# Substitutions in a nanobody against osmotically-inducible protein Y

The starting design was a 117-residue nanobody (VHH) set against a helical face of osmotically-inducible protein Y from Pseudoxanthomonas helianthi. The target sequence may represent just one domain of that protein. Every structure and every effect on binding described here was computed, and none was measured.

Target sequence: MPQKDSEQPLDDSMITTKVKAEMLAAKDVPGTKIEVKTVNGVVSLTGDVRSQAEADRAAEVARKVKGVANVDASGLKVVPDAGEMPKK

Starting nanobody: QVQLVESGGGLVQAGDSLRLSCAASGRNVIFAFLGWFRQAPGKERERVASISDLFDRIDYADSVKGRFTISRDNAKRTLYLQMNTLKPEDTAVYYCAALDEDGELYWGQGTQVTVSS

Modelled complex:
């Protein structure tokens, strides 16, 4: 869910889906453990990663998706050797 | 209400081939991303191969390039993974995953692939 009301909810939903797809496809990004939300083109990433390098990679992947105005990766938490179970 | 069911796993010897299937049932939704993931004991789940309709792109993990081929049959709502030249390090539970256009991610229950020397 967006943190604030979106002026472009359909575009934001498509951006979210595109970013999610890229997270799942990306090398060395734990895409199954990262949640994605988009409000007015600003993508927020939350979840567990194993290193700052993984967090930086995830933000870079998100930033390259068309329609993304900015990426807020502050919700990514570095948890070395995080659990093996998929989210949800 | 989408269900994914994997099949085709088993015990094989190194060098053998297997073909995995993932059948979708339930609500007839369009998938924006389809993928195969695998998880070996004590390891995190990793992406093996994926099809992204959003980017018209197929991706493979470096460890399986040239040996595995992902494909699908939209009429049958089935995703496939052809695994050739299997190695012991391919041993894992294989899961299919599907992302719909609303961003909802679905997982199958998995099928075991065991490759002995």
């Amino acid at each position: 869910m967006p943190q604030k009301d979106s002026e472009q909810p359909l575009d934001d939903s498509m951006i979210t889906t595109k970013v999610k797809a890229e997270m799942l496809a990306a090398k060395d990004v734990p895409g199954t453990k990262i949640e994605v939300k988009t409000v007015n083109g600003v993508v927020s990433l939350t979840g567990d990663v194993r290193s700052q390098a993984e967090a930086d990679r995830a933000a870079e992947v998100a930033r390259k998706v068309k329609g993304v105005a900015n990426v807020d990766a502050s919700g990514l938490k570095v948890v070395p050797d995080a659990g093996e179970m998929p989210k949800k | 209400q989408v269900q994914l069911v994997e099949s085709g796993g088993g015990l094989v010897q190194a060098g053998d081939s297997l073909r995995l299937s993932c059948a979708a049932s339930g609500r007839n939704v369009i998938f924006a991303f389809l993928g195969w993931f695998r998880q070996a004991p004590g390891k995190e789940r990793e992406r093996v191969a994926s099809i992204s309709d959003l980017f018209d792109r197929i991706d493979y993990a470096d460890s399986v390039k040239g040996r595995f081929t992902i494909s699908r049959d939209n009429a049958k709502r089935t995703l496939y993974l052809q695994m050739n030249t299997l190695k012991p390090e391919d041993t894992a539970v294989y899961y299919c995953a599907a992302l719909d256009e609303d961003g909802e991610l679905y997982w199958g229950q998995g099928t075991q692939v065991t490759v002995s020397s």

Residues are numbered sequentially along each chain, without an antibody numbering scheme. Most of the binder gathered around the target's helical stretch from T17 to A25. In CDR1, F33 lay against target A21, L24 and A25. In CDR2, L54 covered target T17 and K18, F55 covered K18 and E22, and R57 formed a salt bridge with E22. In CDR3, L99 rested on target T17, K20 and A21, and L105 on L24. The backbones of binder E101 and G103 hydrogen-bonded to target T17, and that of G103 also to K20.

The framework took part as well. Binder F37 met target L24, W107 met T32, and R47 lay over A25 and hydrogen-bonded to its backbone. Binder E44 and D62 formed salt bridges with target K33 and K27, respectively.

Each step was made on the best design so far, called the reference, and compared with it. All substitutions were in the binder.

## 1. R57Y

R57Y, in CDR2, may have rendered the binder less potent than the reference at binding the target, by prediction. The arginine had paired with target E22, whereas the tyrosine found no lasting partner. Binder L54 also lost touch with target T17. Tyrosine can donate a hydrogen bond but carries no positive charge, so the broken ion pair was the likely cost. R57 was kept.

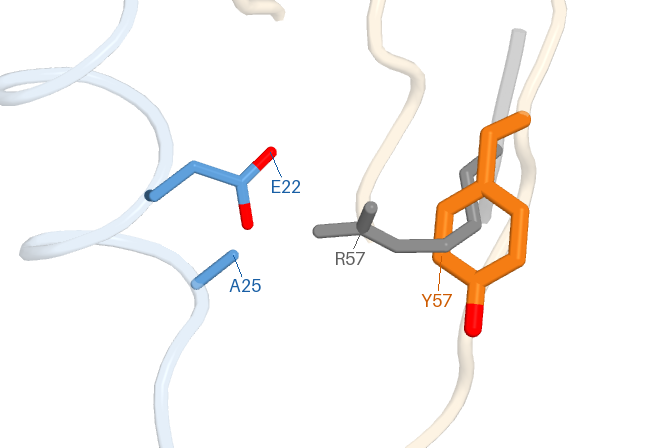
R57Y near target E22 and A25, with the old side chain in gray, the new one in orange and target residues in blue. Here and below, any dashes link polar atoms that lie close in one sampled model; the description keeps to bonds found in a majority of the models.

## 2. L99F

Per the model, L99F in CDR3 probably impaired recognition of the target severely. The leucine had sat against target T17, K20 and A21. With phenylalanine the complex could not be placed reliably, leaving no new contacts to compare. Both residues are hydrophobic, which suggested that shape mattered here and that a broad, rigid ring may not have fitted against the helix. The reference was unchanged.

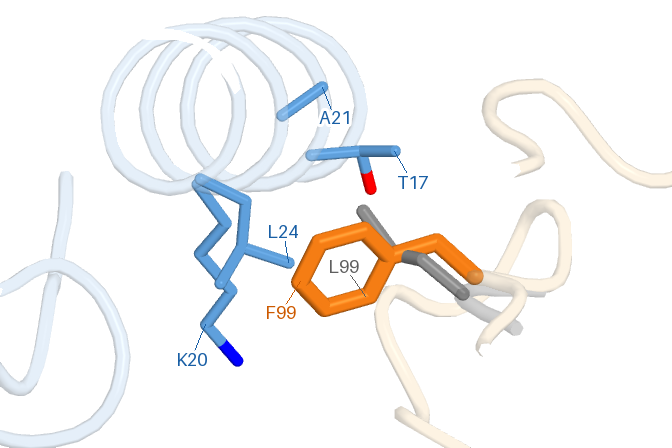
L99F with target T17, K20, A21 and L24.

## 3. L54I

For the CDR2 variant L54I, predicted affinity roughly matched the reference. Isoleucine covered target T17 and K18 just as leucine had. Moving the branch point preserves size and nonpolar character, and this patch apparently made little distinction between the isomers. The substitution was not carried forward.

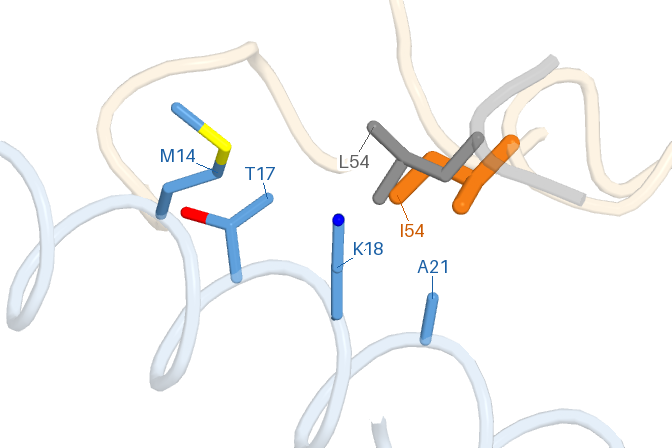
L54I with target M14, T17, K18 and A21.

## 4. S52A and L99R

Together, S52A in CDR2 and L99R in CDR3 were predicted to render the binder far less potent. S52 had only grazed target A21, while L99 had been seated on T17, K20 and A21. The variant yielded no trustworthy binding arrangement. Arginine was the likelier culprit, since it would bring a positive charge onto a largely nonpolar patch beside target K20, but neither substitution was tested alone. Both were dropped.

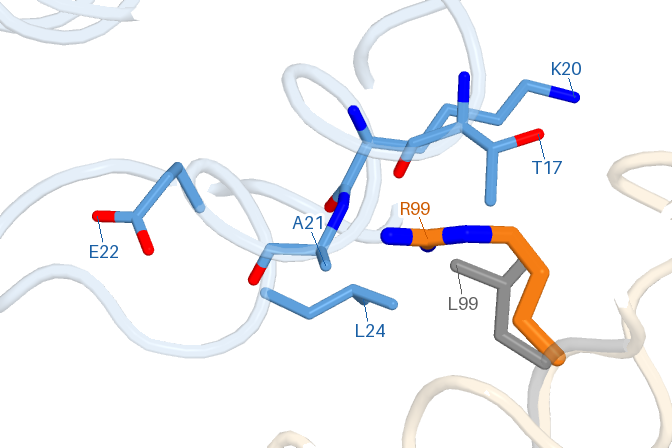
L99R, with the variant laid onto the earlier design's pose, near target T17, K20, A21, E22 and L24.

## 5. L99P

According to the model, L99P probably weakened recognition a great deal. Again, no dependable complex replaced the one in which leucine met target T17, K20 and A21. Proline has a shorter reach, lacks a backbone NH and restricts the chain, so it may have disturbed CDR3 as well as giving up contact. Taken with the other variants at this position, the result suggested a need for leucine's particular size and shape. L99 stayed.

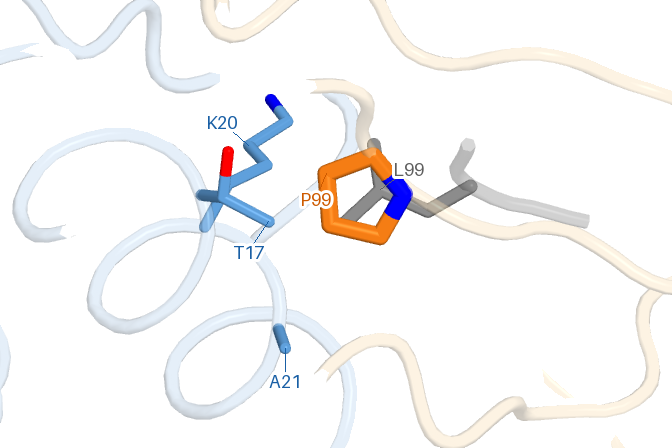
L99P with target T17, K20 and A21.

## 6. F33M

With F33M in CDR1, computed affinity decreased relative to the reference. The phenylalanine ring had spanned target A21, L24 and A25, but methionine held no consistent contact and the binder shifted. Binder F31 now reached target M14, T17 and K18, while CDR2 lost the L54 contact with T17, the F55 contact with K18 and the R57 salt bridge with E22.

Alanines leave a shallow, nonpolar surface on a helix, which a flat ring can cover well. The flexible methionine seemed unable to hold the binder in the same place, and it was not kept.

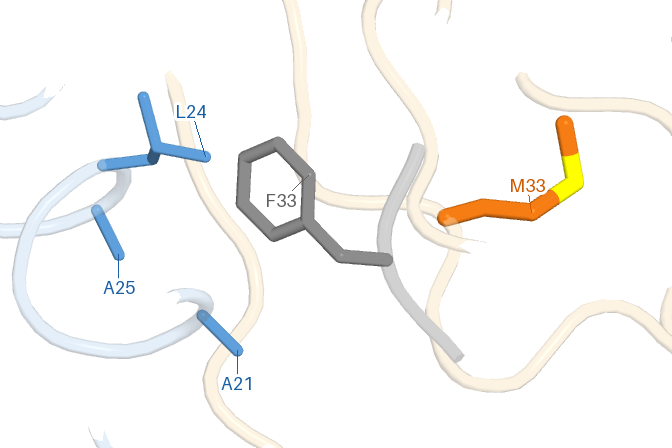
F33M with target A21, L24 and A25.

## 7. D102S

D102S, in CDR3, was predicted to leave the binder about as potent as the reference. The aspartate had only brushed target T17, and the serine brushed S13 and T17. This side chain lay at the margin of the interface, where its negative charge appeared to contribute little. The reference retained D102.

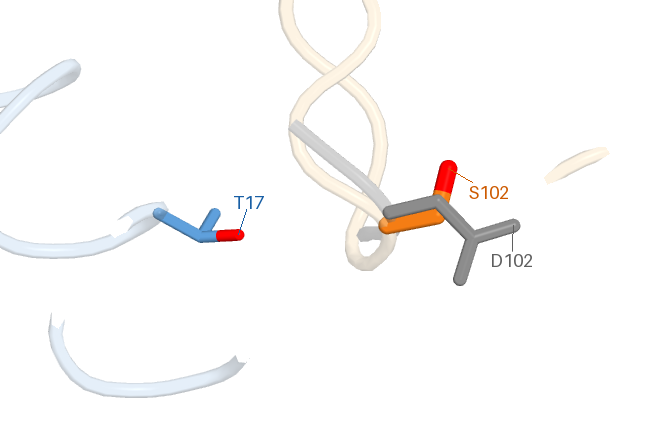
D102S beside target T17.

## 8. S50F and F55H

Per the model, the CDR2 pair S50F and F55H probably impaired recognition. F50 settled against target A25, which the serine had scarcely reached. H55 lay against target E22 and hydrogen-bonded to it, but lacked the phenylalanine's contact with K18. Binder R47 gained hydrogen bonds to the backbone of target L24 and A26.

Against these gains, binder F33 lost target A25 and R57 lost its salt bridge with E22. The new residues may have competed for partners that were already well served, although their separate effects could not be told apart. Neither was adopted.

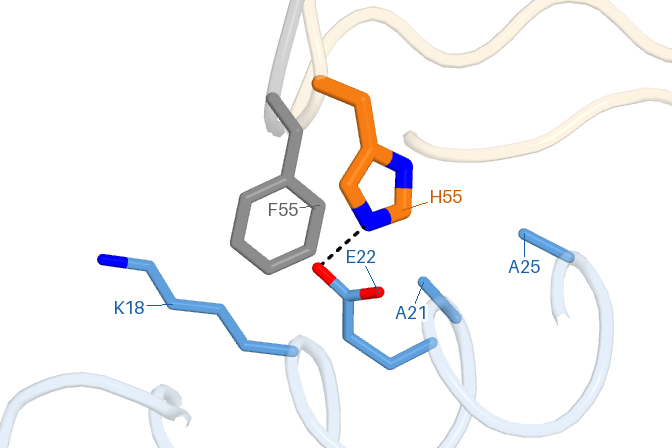
F55H with target K18, A21, E22 and A25.

## 9. G103R

For the CDR3 variant G103R, predicted affinity fell below that of the reference. The glycine backbone had hydrogen-bonded to target T17 and K20. Arginine instead lay along T16 and T17 and hydrogen-bonded to S13, and both original bonds were gone. The long side chain may have kept the loop's backbone from its close approach to the helix, and its charge offered no advantage near target K20. G103 remained in the reference.

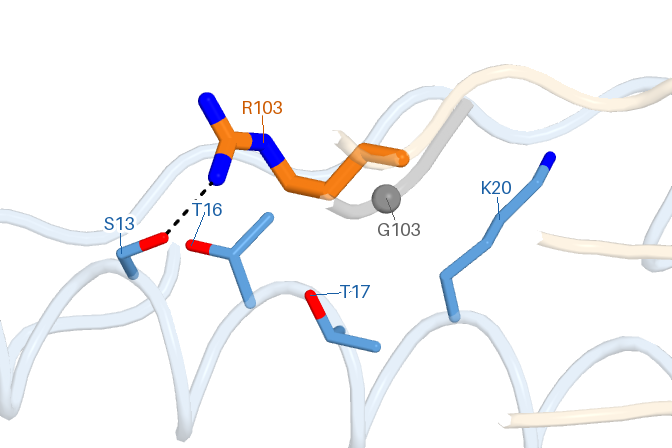
G103R with target S13, T16, T17 and K20.

## 10. S52L and L54Y

S52L and L54Y, both in CDR2, may together have rendered the binder more potent, as modelled. Where serine had hardly met target A21, L52 lay against E22 and A25. Y54 gave up the leucine's contacts with target T17 and K18 without settling on others, and binder F55 lost K18.

The added nonpolar surface at position 52 was a plausible source of the gain, since leucine can cover both an alanine and the aliphatic part of a glutamate. The pair was tested together, however, so neither could take the credit. This variant became the reference.

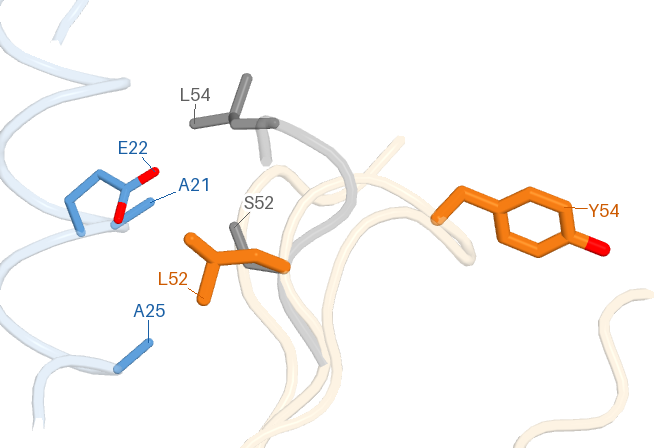
L54Y and S52L, with the old binder laid onto the new pose, near target A21, E22 and A25.

## 11. F33W

In the model, F33W probably impaired recognition sharply. Tryptophan still met target A21 and L24 but no longer A25. That one lost contact hardly explained so large a drop. The bigger ring may have fitted poorly between the binder and the helix, and with the methionine result this suggested that being hydrophobic, or even aromatic, was not enough here. F33 was kept.

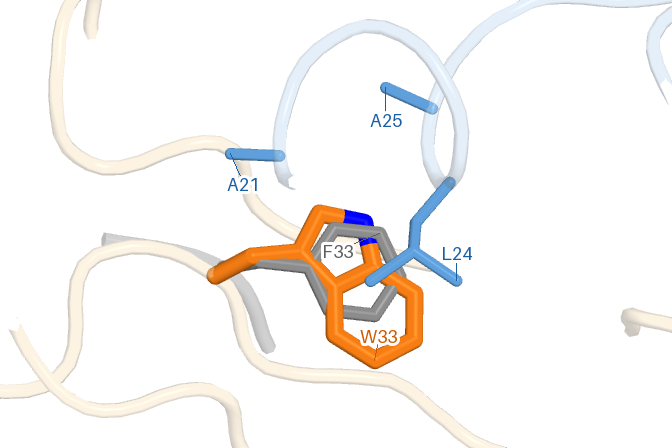
F33W with target A21, L24 and A25.

## 12. L52N

Variant L52N had a computed affinity close to that of the reference. Asparagine exchanged the leucine's contacts with target E22 and A25 for a hydrogen bond to E22. Elsewhere, binder Y54 came against target T17 and A21 and F37 against L24, while R47 no longer lay over A25. These changes may have offset one another, so position 52 did not seem to require a hydrophobic residue. The reference kept L52.

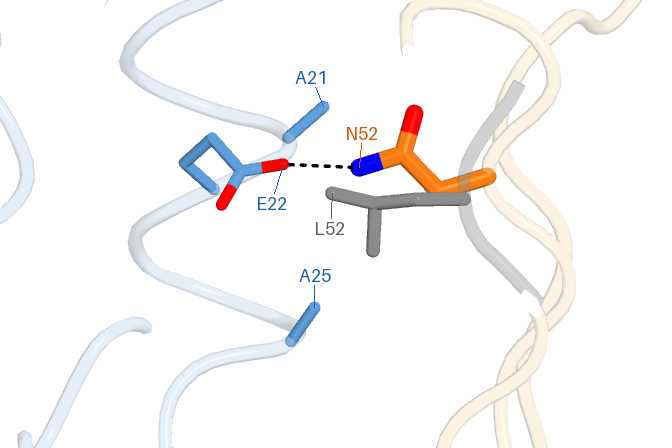
L52N with target A21, E22 and A25.

## 13. D102T

D102T was predicted to leave the binder roughly equally potent. Threonine, like aspartate, made only glancing contact with target T17. As with serine, removing the charge had little apparent effect, consistent with a side chain that did little work at the interface. It was not taken forward.

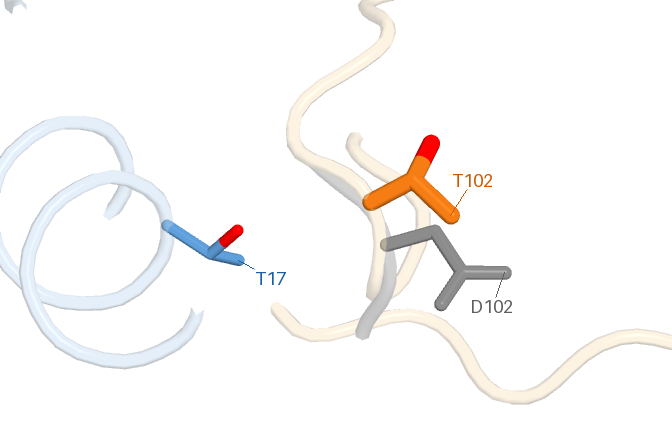
D102T beside target T17.

## 14. F55S

Per the model, F55S in CDR2 probably enhanced recognition. By this point F55 had no persistent contact with the target, and serine made none either, so direct contacts did not explain the gain. Removing an idle, bulky ring may have let the loop settle differently. In keeping with that idea, the neighbouring Y54 in this variant lay against target K18 and A21 and hydrogen-bonded to E22. F55S joined S52L and L54Y in the new reference.

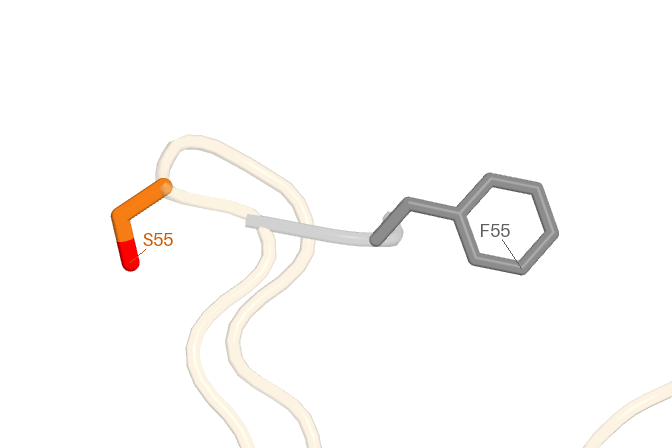
F55S, with the old binder laid onto the new pose and no target residue close enough to be drawn.

## 15. F33V and Y54R

With F33V in CDR1 and Y54R in CDR2, predicted affinity decreased greatly. Valine reached only target A21, leaving the ring's contacts with L24 and A25 behind. Arginine kept none of the tyrosine's interactions with target K18, A21 and E22. Binder L52 also lost A21, although L99 gained L24.

Valine was probably too short to span the patch, and arginine may have been unwelcome beside target K18. The loss could not be divided between them, and both were discarded.

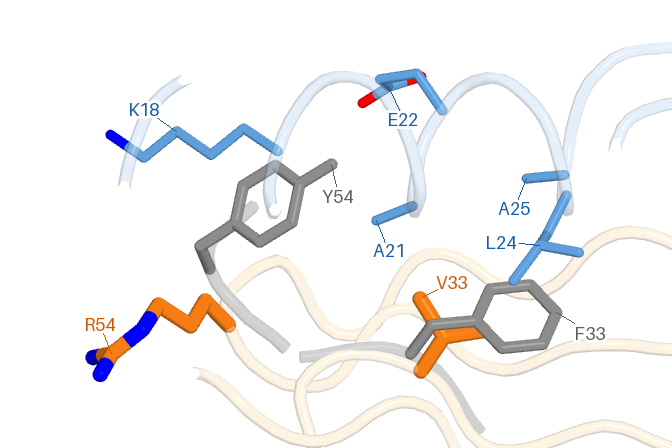
F33V and Y54R with target K18, A21, E22, L24 and A25.

## 16. G103L

G103L was modelled as leaving the binder about as potent as the reference. Leucine lay against target T16 and K20, at the expense of the glycine's backbone hydrogen bonds to T17 and K20. Binder L99 gained target L24 but lost T17, and binder E44 came near the like-charged target D81. The new nonpolar contact seemed only to compensate for what was given up, and the substitution was not kept.

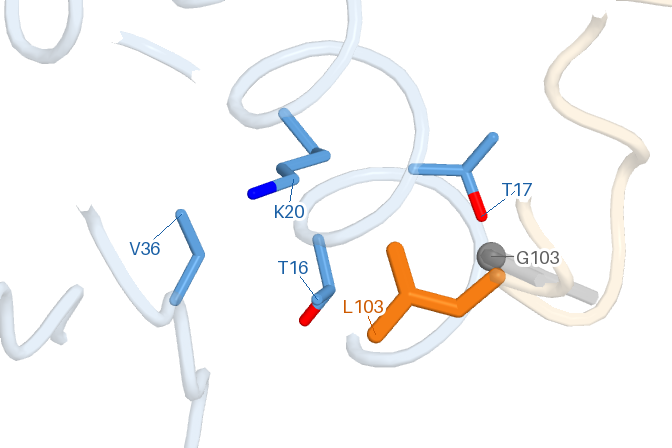
G103L with target T16, T17, K20 and V36.

## 17. G103A

Per the model, G103A probably improved recognition. Alanine retained the backbone hydrogen bond to target T17 and added side-chain contact with the same residue, although the bond to K20 was lost. Binder L99 gained target L24 without giving up T17.

A methyl group was apparently small enough to add contact while the backbone stayed bonded to T17, which neither arginine nor leucine had allowed. Alanine may also have made the loop less flexible than glycine did. G103A was carried forward.

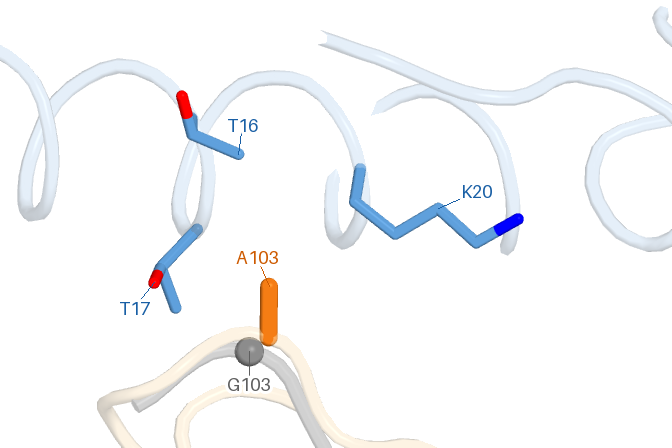
G103A with target T16, T17 and K20.

## The final design and what the target wants

The best design carried S52L, L54Y, F55S and G103A. Its predicted binding was far better than that of the starting design, and its interface was modelled with confidence.

Final nanobody: QVQLVESGGGLVQAGDSLRLSCAASGRNVIFAFLGWFRQAPGKERERVASILDYSDRIDYADSVKGRFTISRDNAKRTLYLQMNTLKPEDTAVYYCAALDEDAELYWGQGTQVTVSS

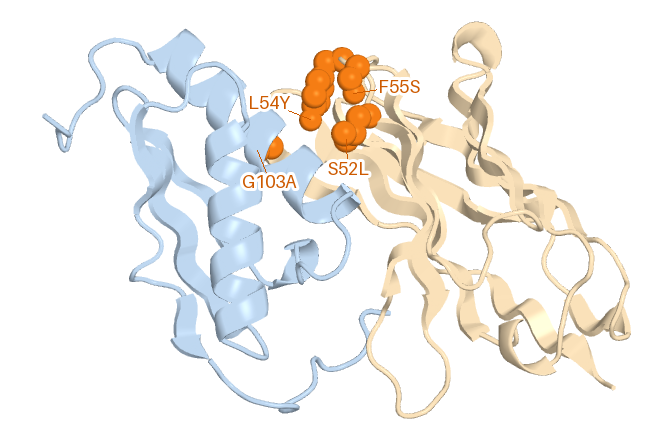
The whole final complex, with the target in pale blue, the binder in pale orange and the side chains that differ from the start as orange spheres.

The predictions favored close-fitting nonpolar cover of the target helix from T17 to A25. Binder F33 on target A21, L24 and A25 and binder L99 on T17, K20, A21 and L24 formed the core. Every variant that replaced either one did worse, so phenylalanine and leucine were the residues to keep. At position 103 the preference was for a small side chain that preserved the backbone bond to target T17, while position 102 accepted aspartate, serine or threonine.

In CDR2, the predictions favored a positive partner for target E22, supplied by R57, and all three variants reported to lose that salt bridge did worse. The preferred arrangement around it was leucine at 52 over target A21 and A25, tyrosine at 54 against K18, A21 and E22, and a small serine at 55. Asparagine served about as well as leucine at 52 when it was tried. The framework salt bridges from binder E44 to target K33 and from D62 to K27, and the R47 bond to the A25 backbone, were present in both the starting and final designs, though these residues were never varied.

The changes to avoid, on these predictions, were resizing the core side chains, putting proline at 99 or arginine at 103, and adding contacts at the expense of established ones.